Engineer: A methionine lies in a strand at the middle of this site, on a CobQ/CobB/MinD/ParA nucleotide binding domain-containing protein from Chloroflexota. The binder is a 78-residue minibinder.

Target: MPAKFVMVQGTGSSVGKSVFVTALCRIFAQDGYRTAPFKSQNISLNAGVTPDGREMGRTQIVQAEAAGVASIVEMNPILLKPEADHRSQLVVMGRPAGNLASKAYASRRTRLWGTSTSALDTLSSQYDVVVEEGAGSPAEINLRKGAIVFMRSPST

Starting design: MIDFRFRIQFEKLGEDLYVASVYITIEETGEELILKIFFPDPKEDLEEAYRLFAPVFKEFGSEEALERFKKRFKEFIQ

A model of the two together, with the target as the first chain:
Amino acid sequence: MPAKFVMVQGTGSSVGKSVFVTALCRIFAQDGYRTAPFKSQNISLNAGVTPDGREMGRTQIVQAEAAGVASIVEMNPILLKPEADHRSQLVVMGRPAGNLASKAYASRRTRLWGTSTSALDTLSSQYDVVVEEGAGSPAEINLRKGAIVFMRSPST
Amino acid sequence: MIDFRFRIQFEKLGEDLYVASVYITIEETGEELILKIFFPDPKEDLEEAYRLFAPVFKEFGSEEALERFKKRFKEFIQ
């Protein structure tokens, strides 16, 4: 059975979406669901390393710990690490994938969509519940029978 | 103790695409979070939606909030 998707969105200011996703991961795990966090794309310098040596956002590592599961890179397949001069290092599936000017990321988003949907399909096959931190726009959400992700380029 | 207020909405977004949304207001700050579950068939998915939302209401809500969720869901599928 494919996983059920639970999405957390915020409607305004500095709501702690990541903290709430962490809480839900713990709650669902305590209720007997095999639970995984998911965020398709992170923009952050706050990165960690999975047990098999893949770099991903530290937030999803903490969320995996709350769910009582080992972190895997499919939980955050795309990480954009800001650098000086309006550039960022792109990390895909935990490995460096080049540097981009900030404007260039939007044009790369379509090519990376397949990576994120593959990662999500992997999680859907291995877990009962996937808790996703969403972007907050209904137009960015695309669903099919519990395994749908709508990708959006970060707007910073 | 943090107090939460719940508002519940059901919506058809397209053919075989439905969403149950629970708006959770943190009373102390007024900040709002939205918890969404997506499903293709509300009649078939009633029990699953209940199973996924029940622990949220148990942890952060009340029996009255859960009863309101069930009532709104049943109204939606009529």

How do they meet?

Analyst: The binder's third strand pairs with target M7, Q9 and T11 through backbone hydrogen bonds. Its first helix covers target F20, I27, F28 and Y33 and reaches K4. All structures and binding effects here are computed, not measured, and may be mistaken.

Engineer: Each step mutates the running best binder. True or false: E48->D strengthens binding.

Analyst: False; predicted binding is essentially unchanged. Either acid on the first helix forms a salt bridge with target K4, so the shorter reach seems sufficient. E48 stays.

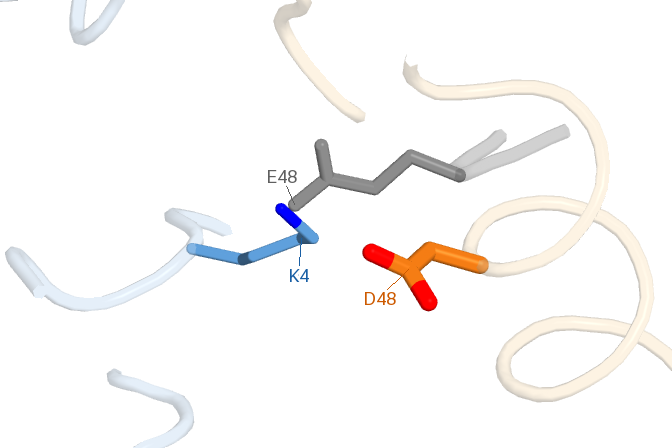
E48->D beside target K4, with the old side chain gray, the new one orange and target residues blue. Throughout, dashed lines are the polar contacts of just the one model drawn; the discussion ignores those that don't recur across predictions.

Engineer: Do L35->V, I37->V and E75->A together damage the interface?

Analyst: No, they likely benefit binding greatly, and all carry forward. In the third strand, position 35 trades target V6 and L24 for F20, while 37 stays against V6. Position 75, on the second helix, has no lasting contact. The binder shifts, bringing its V56 and E59 against target F20. Valines suit strands and may let this one settle better, but this step cannot apportion credit.

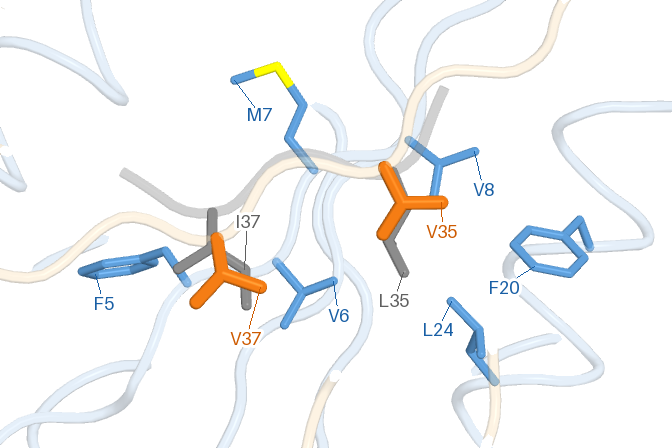
L35->V and I37->V near target V6, M7, F20 and L24.

Engineer: Would you expect L46->E to help the binder engage?

Analyst: Yes, it should help, and it joins the running best. Neither residue at this first-helix position holds a target contact, though neighboring binder D45 now meets target K4. Any benefit is probably indirect.

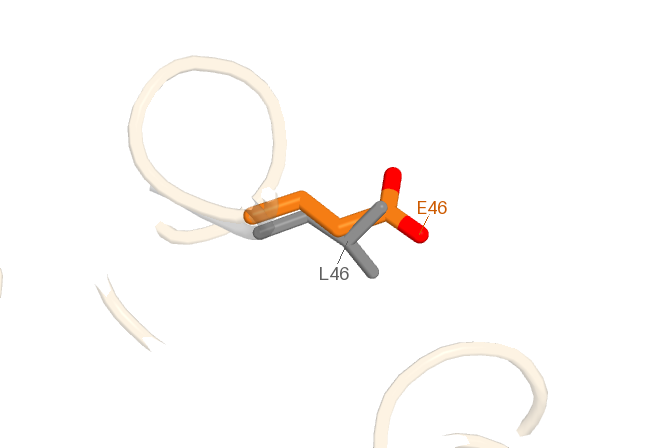
L46->E, with no target residue close enough to draw.

Engineer: Which binds more tightly, the V37->I variant or the running best?

Analyst: Neither; they look equivalent in the predictions. Both branched side chains rest on target V6, and the extra carbon adds no new partner. V37 stays.

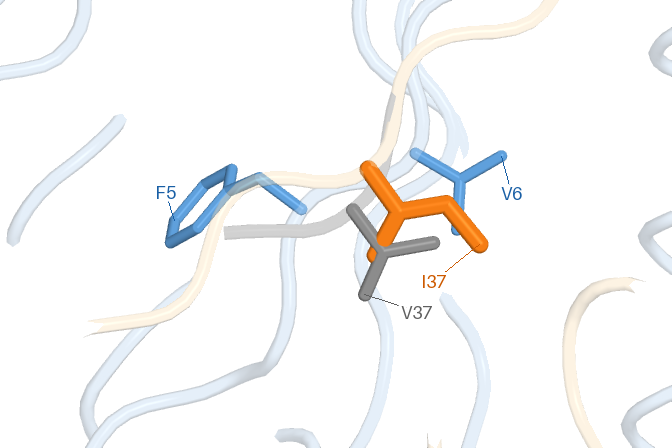
V37->I beside target F5 and V6.

Engineer: Is binding preserved, improved or reduced following E15->D, K36->Y and L52->E?

Analyst: Sharply reduced, as modelled, so none is kept. Loop position 15 loses a faint touch on target R152. Tyrosine at strand position 36 keeps the backbone bond to target M7 but gives up lysine's hydrogen bond to Q9 and salt bridge to E140. Helix residue L52 nestles among target K4, F28, Y33 and V129, whereas glutamate only grazes K4, and the binder shifts. Putting charge into that largely greasy patch is a plausible cause, though not isolated.

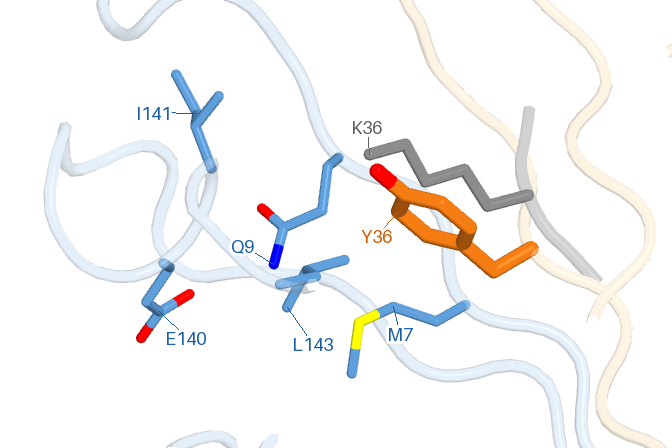
K36->Y near target M7, Q9, E140 and L143.

Engineer: True or false: E32->W with E48->A strengthens binding.

Analyst: False; predicted binding gets weaker, and both are dropped. Tryptophan in the third strand keeps the bonds to target T11 and adds packing against G10, T11 and P138. Alanine loses the salt bridge to target K4 and the contact with Y33, which may outweigh that added surface.

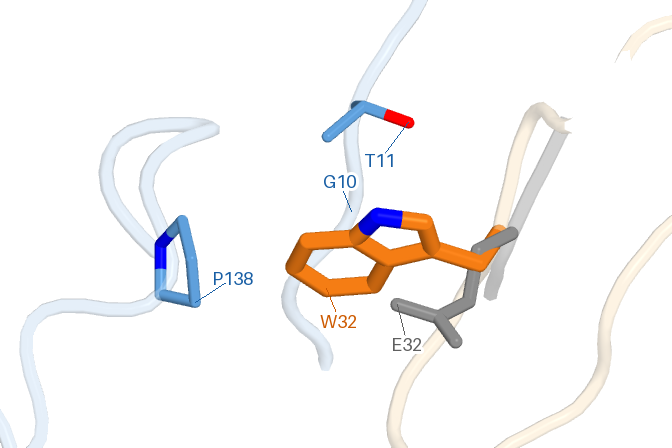
E32->W beside target G10, T11 and P138.

Engineer: Can you tell me whether V35->L damages the interface?

Analyst: Yes, binding likely suffers badly, so V35 stays. Valine lightly touches target V6, M7 and F20, while leucine brushes M7 and L24. Binder L33 also loses target V8, and K36 its bridge to E140. I infer that the longer side chain seats the strand less well. Since restoring isoleucine at 37 makes no clear difference, V35 probably drives much of the earlier predicted gain.

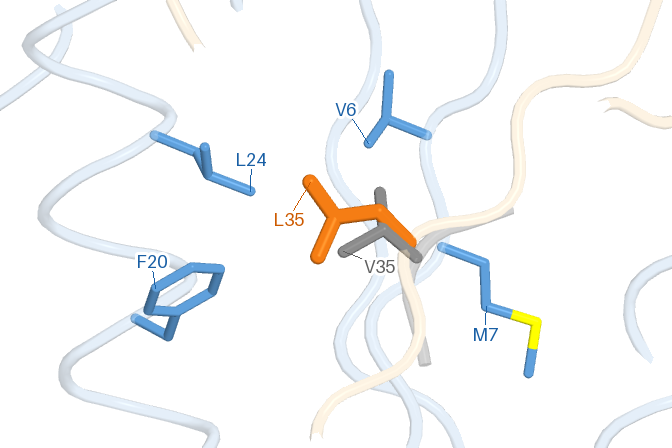
V35->L among target V6, M7, F20 and L24.

Engineer: Would you expect F38->V with E48->R to help engagement?

Analyst: No, they should hinder it severely, and neither is kept. In the running best, strand residue F38 bonds to target F5's backbone and lies against F5, M7, L143 and M151, while E48 pairs with K4. The variant cannot be placed reliably, so its contacts are unknown. Arginine might repel target K4, and valine offers less surface.

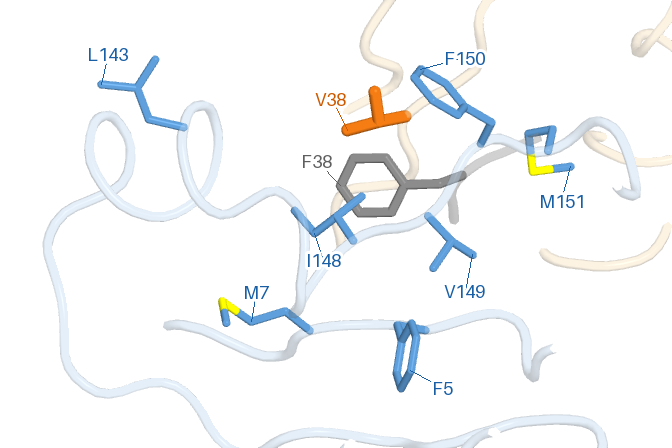
F38->V near target F5, M7, L143 and M151.

Engineer: Compare the L13->N, V35->E variant with the running best: which binds more tightly?

Analyst: The running best does, by a wide predicted margin, and it stands. L13, in the first strand, normally leans on target R144, and V35 faces hydrophobic V6, M7 and F20. No trustworthy arrangement emerges for the variant. Burying a carboxylate at 35 would be costly, although the asparagine may contribute.

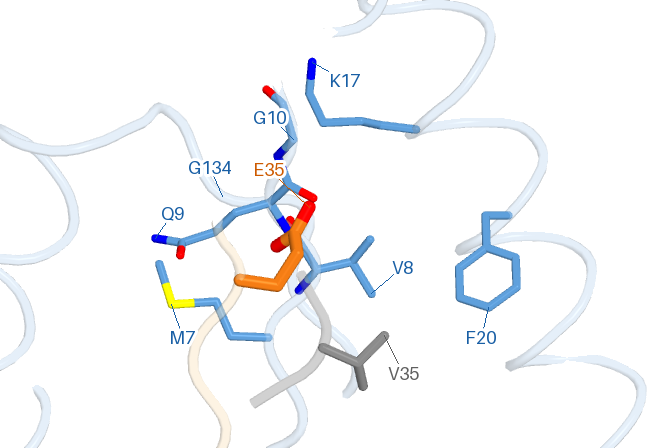
V35->E, laid onto the earlier design's pose, near target M7, V8, K17 and F20.

Engineer: Is binding preserved, improved or reduced following K36->M?

Analyst: Preserved, by prediction. Methionine keeps the backbone bond to target M7 and lies against that residue. It loses the Q9 hydrogen bond and E140 salt bridge, but also removes a positive charge near target R144. Lysine's polar contacts thus look dispensable, though K36 stays.

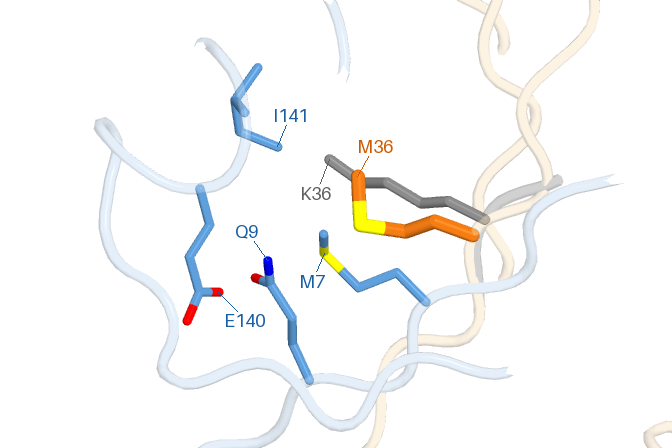
K36->M near target M7, Q9 and E140.

Engineer: True or false: L13->I strengthens binding.

Analyst: False; computed binding is about the same. Both isomers lean on target R144, which seems indifferent to their branching. L13 stays.

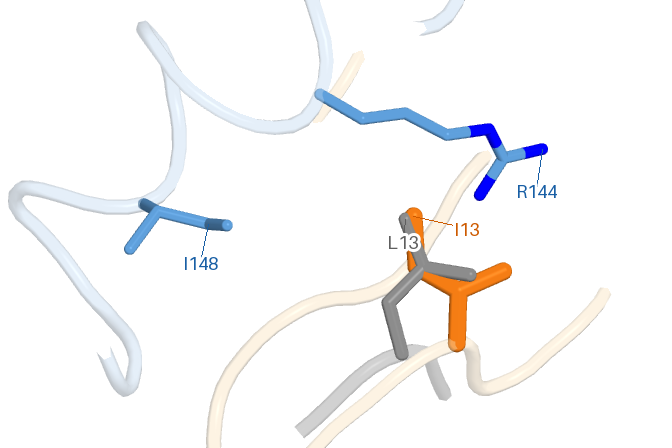
L13->I beside target R144 and I148.

Engineer: Do A49->V and P55->L damage the interface?

Analyst: No, they likely benefit binding, and both carry forward. Both sit in the first helix, where 49 makes no lasting target contact. Leucine at 55 retains target I27 and F28 and adds D31, while binder R51 gains a salt bridge to D31 and packing against Y33. Replacing proline may steady the helix and cover more surface, but valine's share is unresolved.

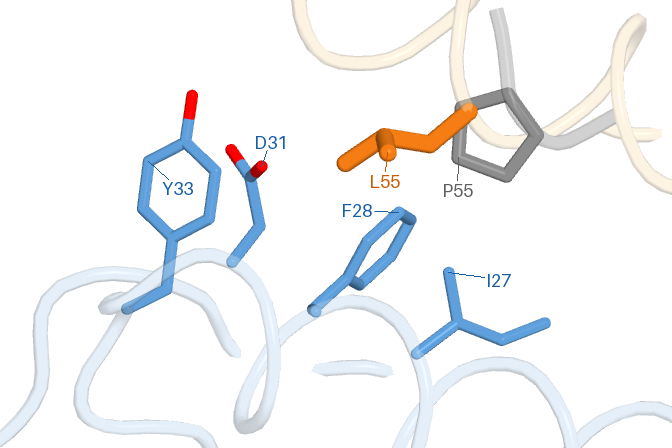
P55->L near target I27, F28, D31 and Y33.

Engineer: Would you expect V56->I to help engagement?

Analyst: No, predicted engagement seems unaffected. Valine on this helix skims target F20, L24 and F28. Isoleucine sits more firmly against F28, apparently without net benefit, so V56 stays.

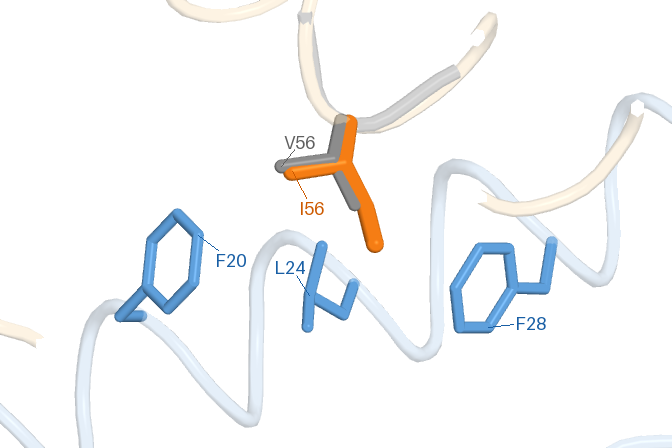
V56->I facing target F20, L24 and F28.

Engineer: Which binds more tightly, the running best or a variant with L17->F, K36->S and E48->D?

Analyst: Neither; they are modelled as equivalent, so nothing carries forward. In the second strand, position 17 exchanges glancing contacts with target F150 and M151 for packing against K145 and I148. Serine loses target Q9 but keeps the M7 backbone bond. Aspartate gives up target Y33 and forms a salt bridge with K4. Gains and losses may cancel.

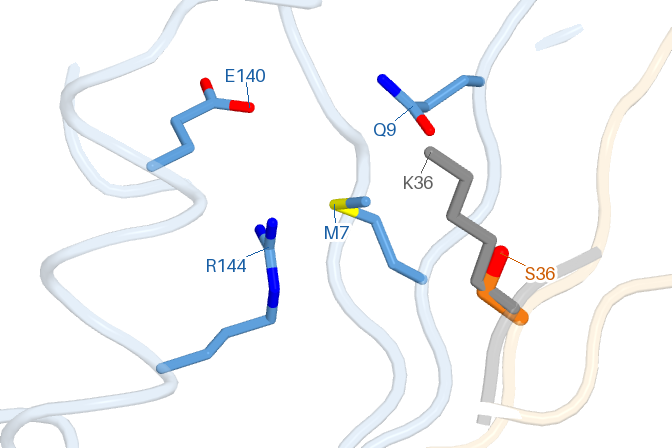
K36->S near target M7, Q9, E140 and R144.

Engineer: Is binding preserved, improved or reduced following E31->R and R51->Y?

Analyst: Greatly reduced, the predictions say, and both are discarded. Position 31, in the third strand, only skims target T11 either way, and loses a touch on G12. R51 forms a salt bridge with target D31 and hydrogen bonds to its backbone and to Y33. Tyrosine still bonds to D31 and touches Y33, but lacks the charge, and binder E48 leaves Y33 for K4. Losing arginine's network may explain the drop, though E31->R cannot be excluded.

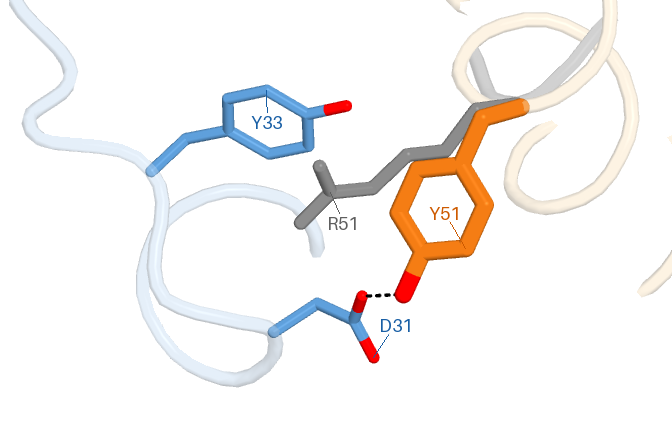
R51->Y beside target D31 and Y33.

Engineer: True or false: D16->N with K36->S strengthens binding.

Analyst: False; expected binding is essentially unchanged, and neither is kept. Loop position 16 holds no target contact either way. Serine again retains the backbone bond to target M7 while losing Q9. Binder E48 moves from target Y33 to K4 here too, so that switch alone seems harmless.

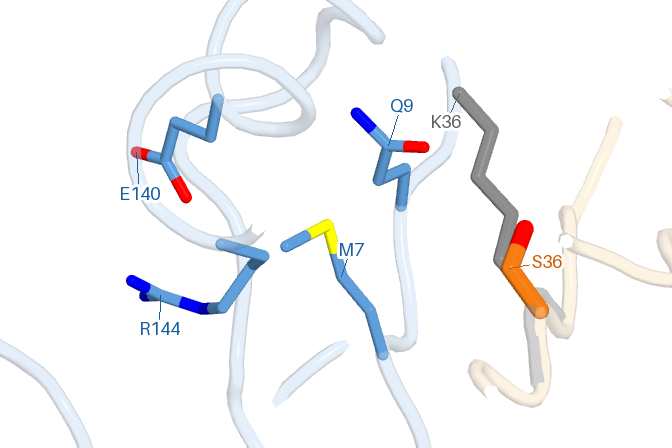
K36->S beside target M7 and Q9, with E140 and R144 nearby.

Engineer: Do L17->A and L52->I damage the interface?

Analyst: No, binding likely holds, and the running best stands. Alanine brushes target L143 instead of F150 and M151, swapping one marginal contact for another. Isoleucine keeps leucine's contacts with target K4, F28 and Y33, suggesting that this patch accepts either hydrophobic shape.

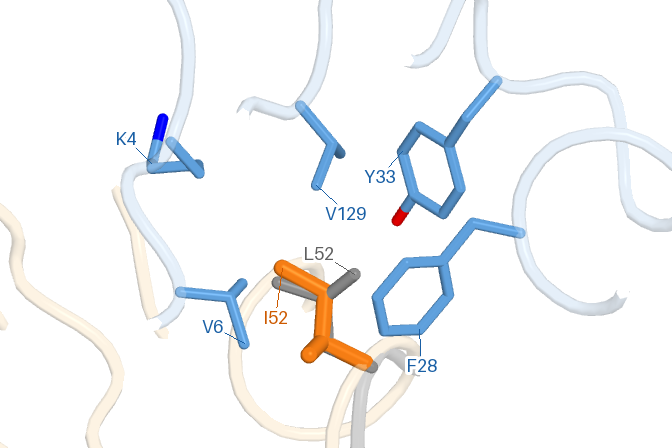
L52->I among target K4, V6, F28, Y33 and V129.

Engineer: Would you expect E27->V with K36->S to help engagement?

Analyst: No, computed engagement seems unaffected, so neither is adopted. Loop position 27 has no persistent target partner before or after. Serine once more gives up target Q9 and keeps the M7 backbone bond, which needs no long side chain.

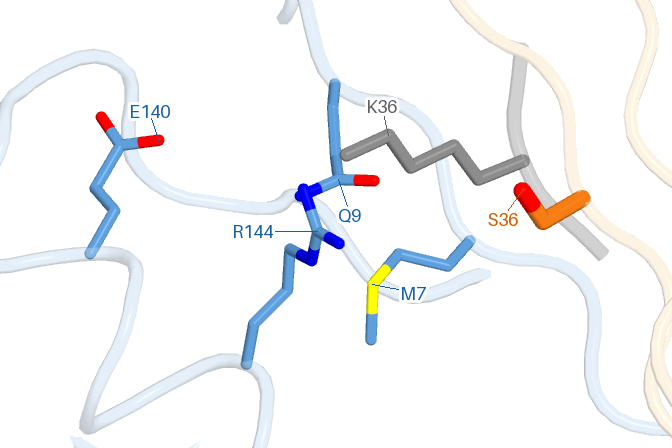
K36->S with target M7, Q9, E140 and R144.

Engineer: Compare the D16->N, F38->P, E48->D variant with the running best: which binds more tightly?

Analyst: Neither; they are predicted to be comparable, and the running best stands. Asparagine just reaches target F150, and aspartate bridges to K4 while losing Y33. Proline, lacking an amide hydrogen, loses the backbone bond to target F5. It also loses F150, yet still covers F5, M7 and L143. An aromatic ring at 38 therefore looks optional, which shifts suspicion toward E48->R in the earlier F38->V pairing.

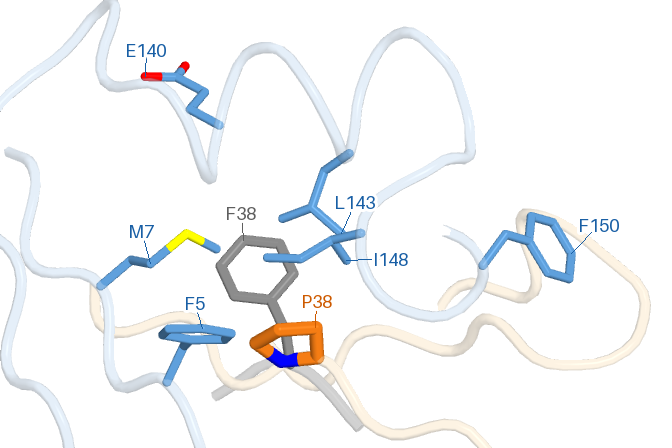
F38->P near target F5, M7, L143 and F150.

Engineer: Which design is best overall?

Analyst: The one carrying L35->V, I37->V, L46->E, A49->V, P55->L and E75->A. Its modelled interface is confident, and its predicted binding is far better than the start's.

Final design: MIDFRFRIQFEKLGEDLYVASVYITIEETGEELIVKVFFPDPKEDEEEVYRLFALVFKEFGSEEALERFKKRFKAFIQ

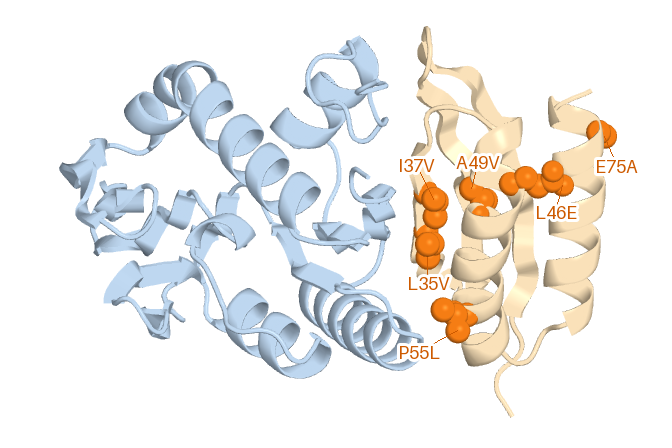
The final complex, with the target pale blue, the binder pale orange and side chains differing from the start as orange spheres.

Engineer: What does this target want from a binder?

Analyst: The predictions favor a strand whose positions 32, 34 and 36 pair with the backbone of target T11, Q9 and M7. They favor compact valine at binder 35 near target F20, valine or isoleucine at 37 against V6, and a nonpolar ring at 38 over F5, M7 and L143. Binder 36 tolerates lysine, methionine or serine.

Along the helix, they favor an acid at binder 48 near target K4, arginine at 51 for D31 and Y33, and leucine or isoleucine at 52 against F28 and Y33. Leucine at 55 over target I27 and F28 is favored together with valine at 49, as is glutamate at 46, away from the contact surface.

The clearest thing to avoid is leucine at binder 35. On less certain evidence from combined mutations, the predictions also disfavor charge at 35 or 52, removing or reversing the charge at 48, and tyrosine in place of arginine at 51.